# Side-chain swaps in a minibinder against Psyc_0800

The target is the YcgL domain-containing protein Psyc_0800 from Psychrobacter arcticus: MHCDIYKFLKHDDMYIYIARPDYPNDTDEIKDWLGVLPKDFRAGLGRSKFVMHLDLATTPALARVDKEEVLAKLASQGYFVQLPPQDVMRRQAELHARESQDSIYNT

The starting design is a 69-residue minibinder: REIRIIIEDGYLEFYYYYDDDGNEVYVIAAVAEDGTIIAIFPLSKEEYDNLTATIEKEGDFTYVIITIN

Co-folded model of the target and the binder:
Amino acid sequence: MHCDIYKFLKHDDMYIYIARPDYPNDTDEIKDWLGVLPKDFRAGLGRSKFVMHLDLATTPALARVDKEEVLAKLASQGYFVQLPPQDVMRRQAELHARESQDSIYNT
Amino acid sequence: REIRIIIEDGYLEFYYYYDDDGNEVYVIAAVAEDGTIIAIFPLSKEEYDNLTATIEKEGDFTYVIITIN
Repeated sequence: MHCDIYKFLKHDDMYIYIARPDYPNDTDEIKDWLGVLPKDFRAGLGRSKFVMHLDLATTPALARVDKEEVLAKLASQGYFVQLPPQDVMRRQAELHARESQDSIYNT
Repeated sequence: REIRIIIEDGYLEFYYYYDDDGNEVYVIAAVAEDGTIIAIFPLSKEEYDNLTATIEKEGDFTYVIITIN
């Protein structure tokens, strides 16, 4: 399953995954990819920004969410909403500290 | 096999660490521009030593193809 990942400028802690089940055959389509989102939910999000495209079939793990949960939601509804729990925000800070070094301390 | 990533707001990081048994673990991380790690691609040492990467920019998009032989 291919997906596109979006960030919304008013919501610093949220990412939305949009299913691309027909990728790459859908690359020539002019389409509102965010149209899969429930209308009232989308209206509250504001301006979007495309972040990246991933092939989940070749992506062993997602850092902040369970890959199998994401795949299930993409198959059932066409999108997945990633909200940052407190533990995820704390893990992000720890991984950011690791990025300043070639090695990690205490694995 | 191939890993294909299209990035507008982010980057890839290549790093390694030692696991609990003292083994080197090689990783490619897909990271959003705000520093959020999105995805992790663990590699063996053999995979890391034999990988190739093609990076092409088109407009604001970066197309990355990582081939693991």

Every structure and binding outcome described here is a computed prediction, not a measurement.

The site centres on a target strand, K49 to D55, and the loop after it, which includes T58 to R64. Binder strand 1 forms backbone hydrogen bonds with target V51 and H53, while binder strand 4 does the same with target A61 and A63. Nonpolar binder side chains cover target Y15, M52 and L54, and acidic ones pair with target K7 and K49. Each round alters the reference, meaning the best design so far.

Round 1. F41W enlarges a strand 4 ring that rests against target T59 and P60. Predicted affinity for F41W is slightly improved, and this design becomes the reference. The tryptophan keeps that packing and adds a hydrogen bond to the backbone of target T58. Its ring NH, a donor that phenylalanine lacks, may account for the small gain.

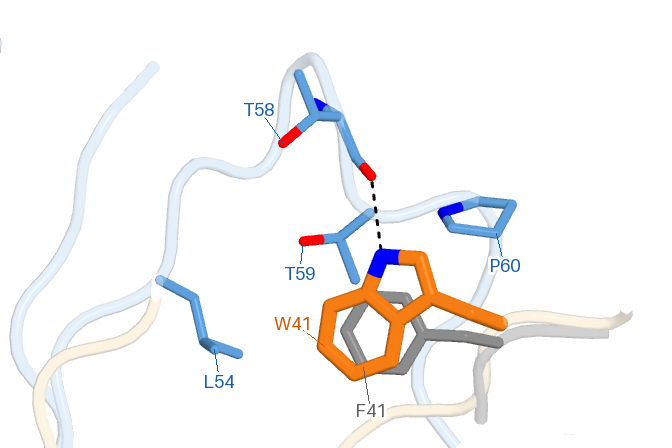
Binder swap F41W is shown with the old side chain in gray, the new one in orange, and target L54, T58, T59 and P60 in blue. Here and below, any dashes link polar atoms that lie close in one sampled model; the text counts only contacts that most of the models share.

Round 2. W41Q puts a flexible amide in place of the ring that touches target T58, T59 and P60. The W41Q variant shows far poorer predicted binding, so W41 stays. No reliable pose emerges. Glutamine can also donate a hydrogen bond, which suggests that a donor is not enough without the ring's broad packing surface.

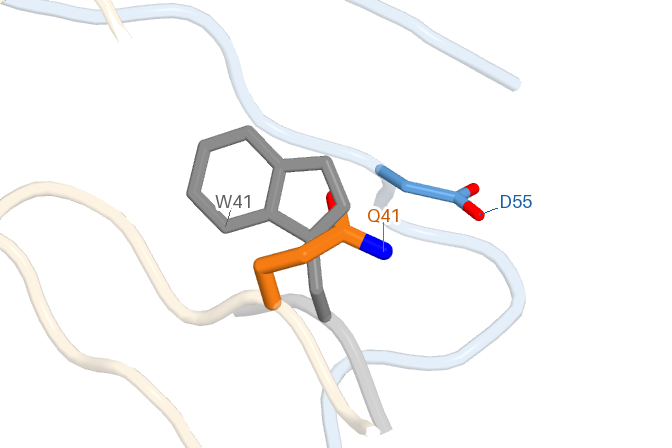
Binder swap W41Q appears near target D55, with the old binder laid onto the new pose.

Round 3. E13Y+I37S+A39L changes E13, which has no steady target partner, I37, which leans on target A63, and A39, which grazes target L54 and the following loop. The mutant is expected to bind far less avidly than the reference and is dropped. Its placement is uncertain. Leucine may crowd the space beside strand 4, though either companion swap could be responsible.

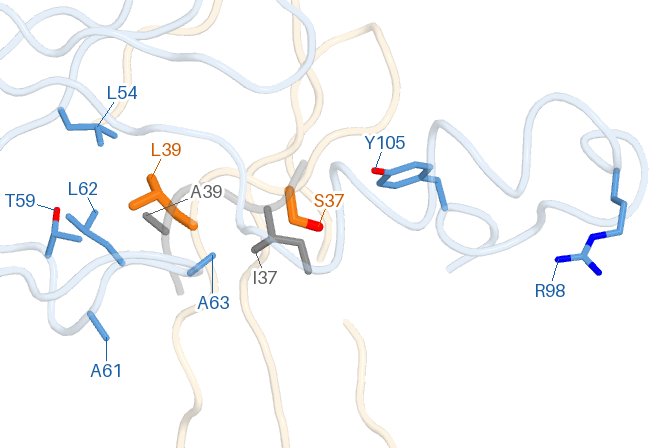
Binder swaps A39L and I37S are shown with target residues including L54, T59, A61, L62 and A63.

Round 4. I6Y+A32S+T36E alters I6, paired with target H53, and two loop residues: A32 touches target Y15, while T36 meets target Y15 and R64 and hydrogen-bonds to target D13. Predicted affinity is compromised, and the reference stands. Binder Y6 reaches target F50, S32 hydrogen-bonds to target Y15, and E36 forms a salt bridge with target R64. However, E36 also sits near the like charge of target D13, the pose shifts, and binder I5 leaves target L54. Repulsion and displacement may together outweigh the new contacts.

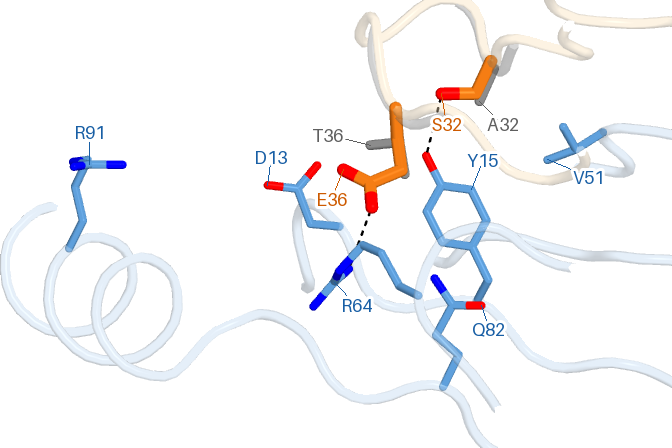
Binder swaps T36E and A32S are drawn with target residues including D13, Y15 and R64.

Round 5. R4L+I6H+I38F replaces R4, which brushes target H53, I6, which pairs with it, and I38, which lies against target Y15 and M52 and bonds to the backbone of target A63. The variant shows much poorer computed binding and is set aside. It has no dependable pose. A rigid phenyl ring may fit badly where isoleucine sits, but this round cannot separate that from the other swaps.

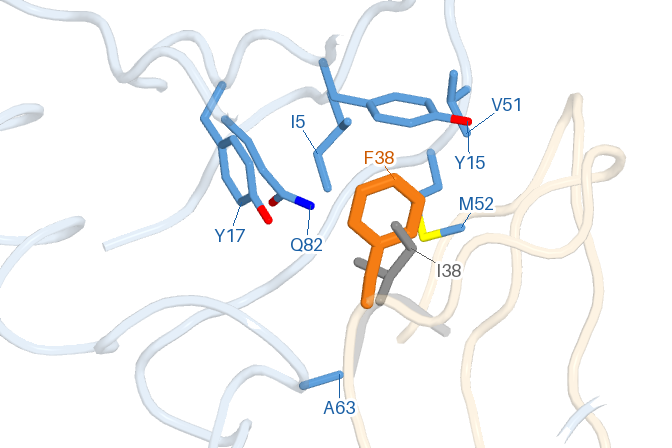
Binder swap I38F is shown among target residues including Y15, Y17, M52 and A63.

Round 6. I6H+V31K+P42M changes I6 beside target H53, V31 at the fringe of target M52, and P42 against target P60. The mutant is predicted to bind far less avidly than the reference, which is kept. Its contacts cannot be assigned with confidence. A charge near nonpolar target M52 could be costly, as could losing proline's rigidity. I6H has now appeared in two large losses, though never alone.

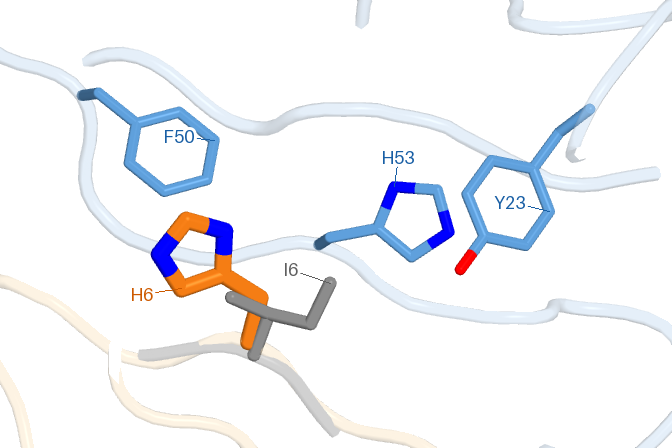
Binder swap I6H is drawn beside target Y23, F50 and H53.

Round 7. Y11F+W41S+P42V alters Y11, which has no steady target contact, along with W41 and P42, which together cover target T59 and P60. Predicted affinity is severely compromised, and none of the swaps is retained. No trustworthy pose is found. Losing the ring at position 41 is a plausible cause, given round 2.

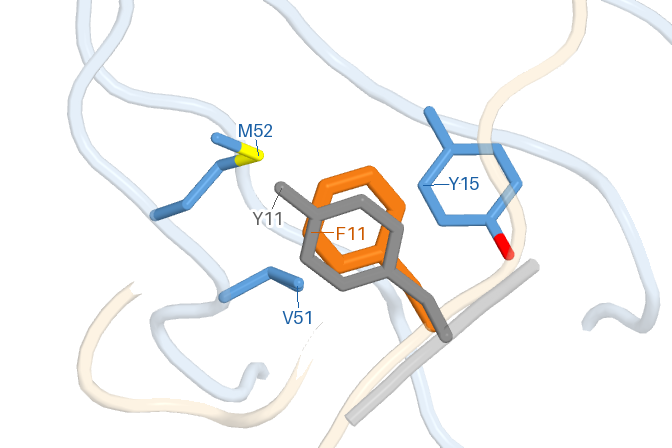
Binder swap Y11F appears with target Y15, V51 and M52, with the old binder superimposed on the new pose.

Round 8. T54E adds a charge on binder strand 5, where threonine makes no lasting contact with the target. The T54E variant shows poorer predicted binding, so threonine stays. The glutamate finds no steady partner either. Elsewhere, binder F61 leaves target F50, while binder I7 meets target M52 and binder E33 pairs with target K49. These mixed changes do not clearly explain the loss.

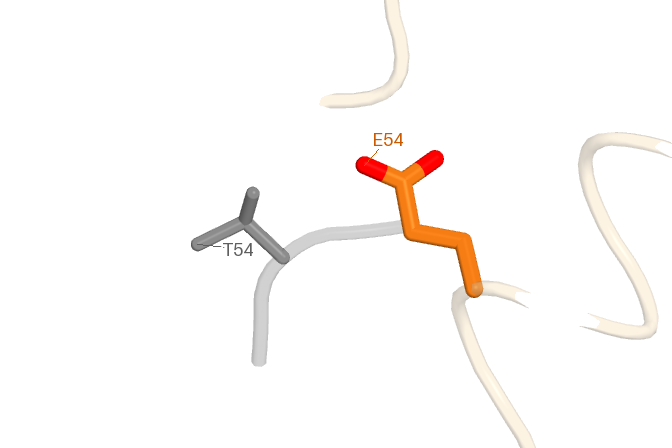
Binder swap T54E is shown with the old binder laid onto the new pose and no target residue near enough to draw.

Round 9. L12Q+F14L+I40L changes two strand 2 residues without steady target contacts, plus I40, which bonds to the backbone of target A61 and touches target A63. The mutant is expected to bind much less avidly than the reference and is discarded. Its position on the target is unresolved. The strand 2 swaps might disturb the binder's own fold, although none of the three is tested alone.

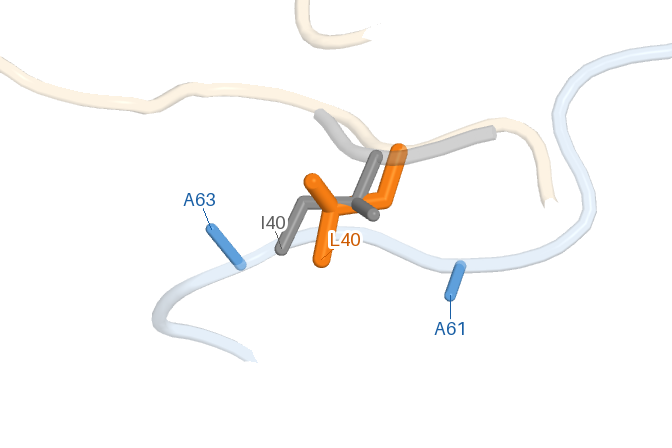
Binder swap I40L is drawn with target A61 and A63.

Round 10. W41Y exchanges the ring that covers target T59 and P60 and hydrogen-bonds to target T58. Predicted affinity for W41Y is essentially unaltered, and the reference keeps W41. Tyrosine preserves the packing and hydrogen-bonds to target T59 instead. An aromatic ring with a polar group seems to suit this spot in either form.

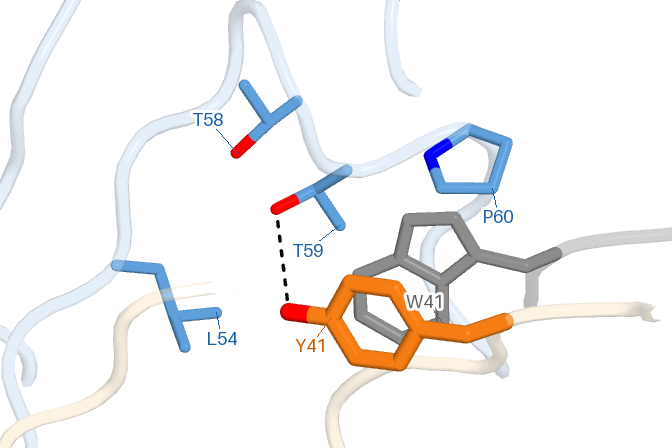
Binder swap W41Y is shown against target L54, T58, T59 and P60.

Round 11. I7M+F61M+I65T replaces I7, which only skims target V51 and M52, F61, which rests on target F50, and I65, which has no steady target partner. The variant shows better predicted binding and becomes the reference. Binder M7 and I5 now press against target M52, M61 keeps the contact with target F50, and binder E33 pairs with target K49. Binder D9 loses its backbone bond to target V51. Methionine's flexible reach may improve packing along strand 1, but the credit belongs to the set.

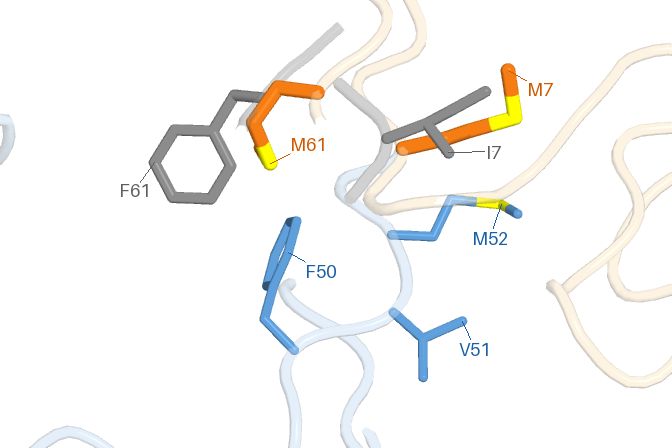
Binder swaps I7M and F61M are drawn with target F50, V51 and M52.

Round 12. E2K reverses the charge of a strand 1 residue that scarcely reaches target T58. The E2K mutant is expected to bind about as well as the reference and is not adopted. Lysine makes the same marginal contact, so charge probably matters little at this edge.

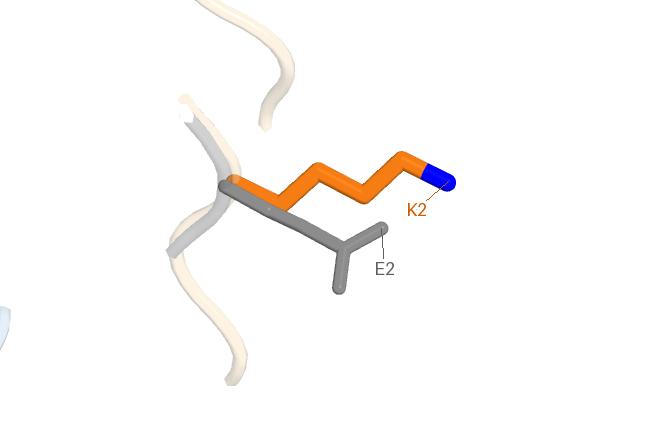
Binder swap E2K is shown with no target residue close enough to draw.

Round 13. I6T puts a smaller, polar residue where isoleucine meets target H53 through both side chain and backbone. Predicted affinity for I6T is about unaltered, and I6 stays. Threonine keeps the backbone bond but gives up the packing, while contacts appear elsewhere, including binder Y11 with target Y105. The backbone pairing may matter more here than the side chain, or the new contacts may compensate.

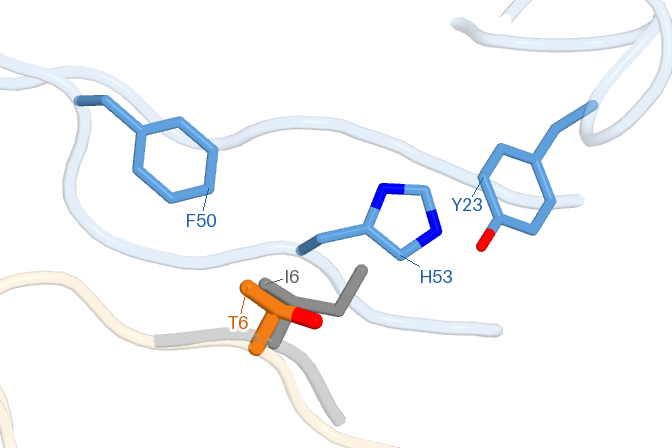
Binder swap I6T appears beside target Y23, F50 and H53.

Round 14. R1S+I37E+I40L changes R1, which lacks a steady target contact, I37, which touches target A63, and I40, which now both rests on and bonds to target A61. The variant shows better computed binding and becomes the reference. Binder L40 keeps the backbone bond and lies against target A63, which E37 only grazes. Binder A39 gains contact with target L54, and A32 regains target Y15. Strand 4 may be better seated, though no single swap can be credited. The loss in round 9 now looks less likely to come from I40L alone.

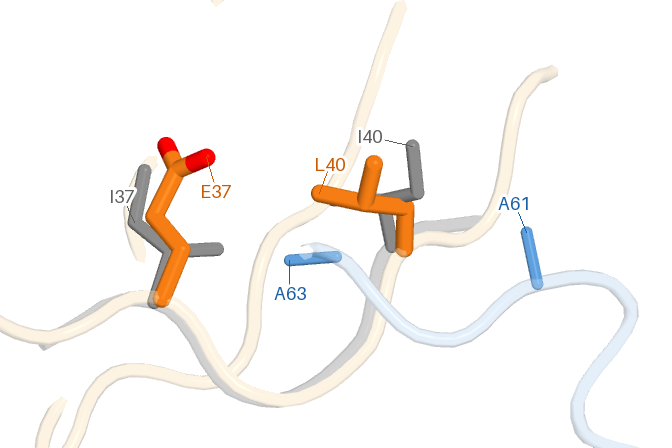
Binder swaps I40L and I37E are shown with target A61 and A63.

Round 15. D9E+E37W+W41M alters D9, salt-bridged to target K49, E37, at the margin of target A63 and R64, and W41, which now covers target L54, T59 and P60 and bonds to target T58. The mutant is predicted to bind far less avidly than the reference, which is retained. Binder E9 keeps the salt bridge and W37 finds target H96, but M41 holds only target P60. The reduced coverage of the loop is a likely contributor.

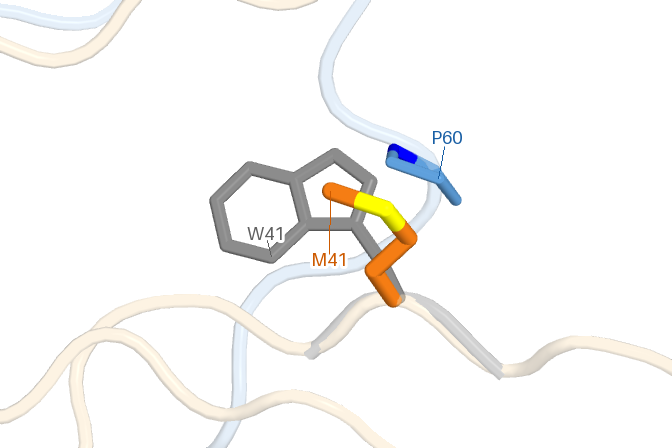
Binder swap W41M is drawn with target P60, with the old binder overlaid on the new pose.

Round 16. I3R+V31F+W41I replaces I3 and V31, which lightly touch target T58 and M52 respectively, and W41, which spans target L54 and T58 to P60. Predicted affinity is severely compromised, and the reference is unchanged. There is no reliable pose to inspect. The loss fits a need for an aromatic ring at position 41, although the other swaps may contribute.

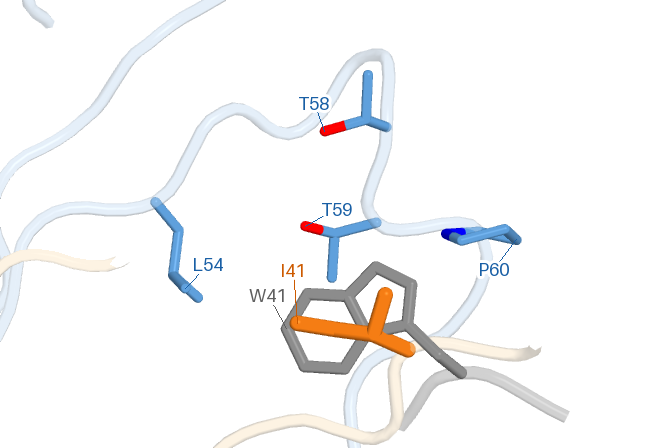
Binder swap W41I is shown with target L54, T58, T59 and P60.

The best design overall comes from round 14 and carries R1S+I7M+I37E+I40L+F41W+F61M+I65T. It is predicted to bind far better than the start, with moderate confidence in the modelled interface.

Final sequence: SEIRIIMEDGYLEFYYYYDDDGNEVYVIAAVAEDGTEIALWPLSKEEYDNLTATIEKEGDMTYVTITIN

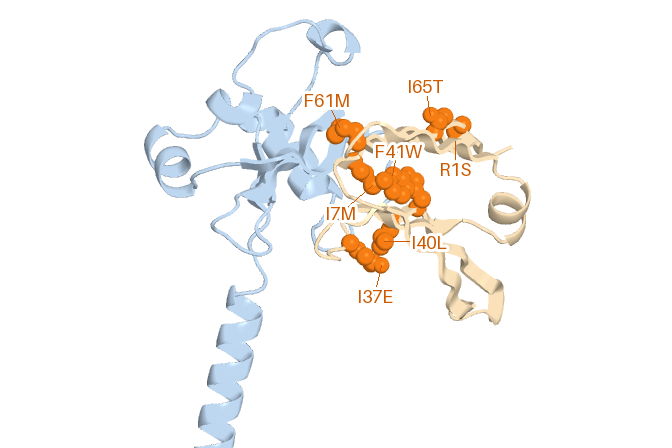
The whole final complex is shown with the target in pale blue, the binder in pale orange, and side chains that differ from the start as orange spheres.

Against this target, the predictions favor a binder that pairs backbones on both sides of the site: binder positions 6 and 8 with target H53 and V51, and positions 38 and 40 with target A63 and A61. The clearest side-chain preference is an aromatic ring at binder position 41, over target T59 and P60. Tryptophan and tyrosine, which both add a hydrogen bond, do about equally well.

The favored design also surrounds target M52 with nonpolar binder I5, M7, A30 and I38, and sets binder M61 against target F50 and binder L40 against target A63. Support for M7, M61 and L40 comes only from combined swaps. Acidic binder loops complement the target's lysines, with D9 and E33 at target K49 and D34 at target K7. Binder position 2 tolerates a charge reversal, and position 6 accepts threonine.

The predictions argue against a nonaromatic residue at binder position 41 and, for unclear reasons, glutamate at binder position 54. More tentatively, since these swaps come in groups, they disfavor extra bulk at binder positions 31, 38 and 39, replacing binder P42, and an acid at position 36 beside target D13.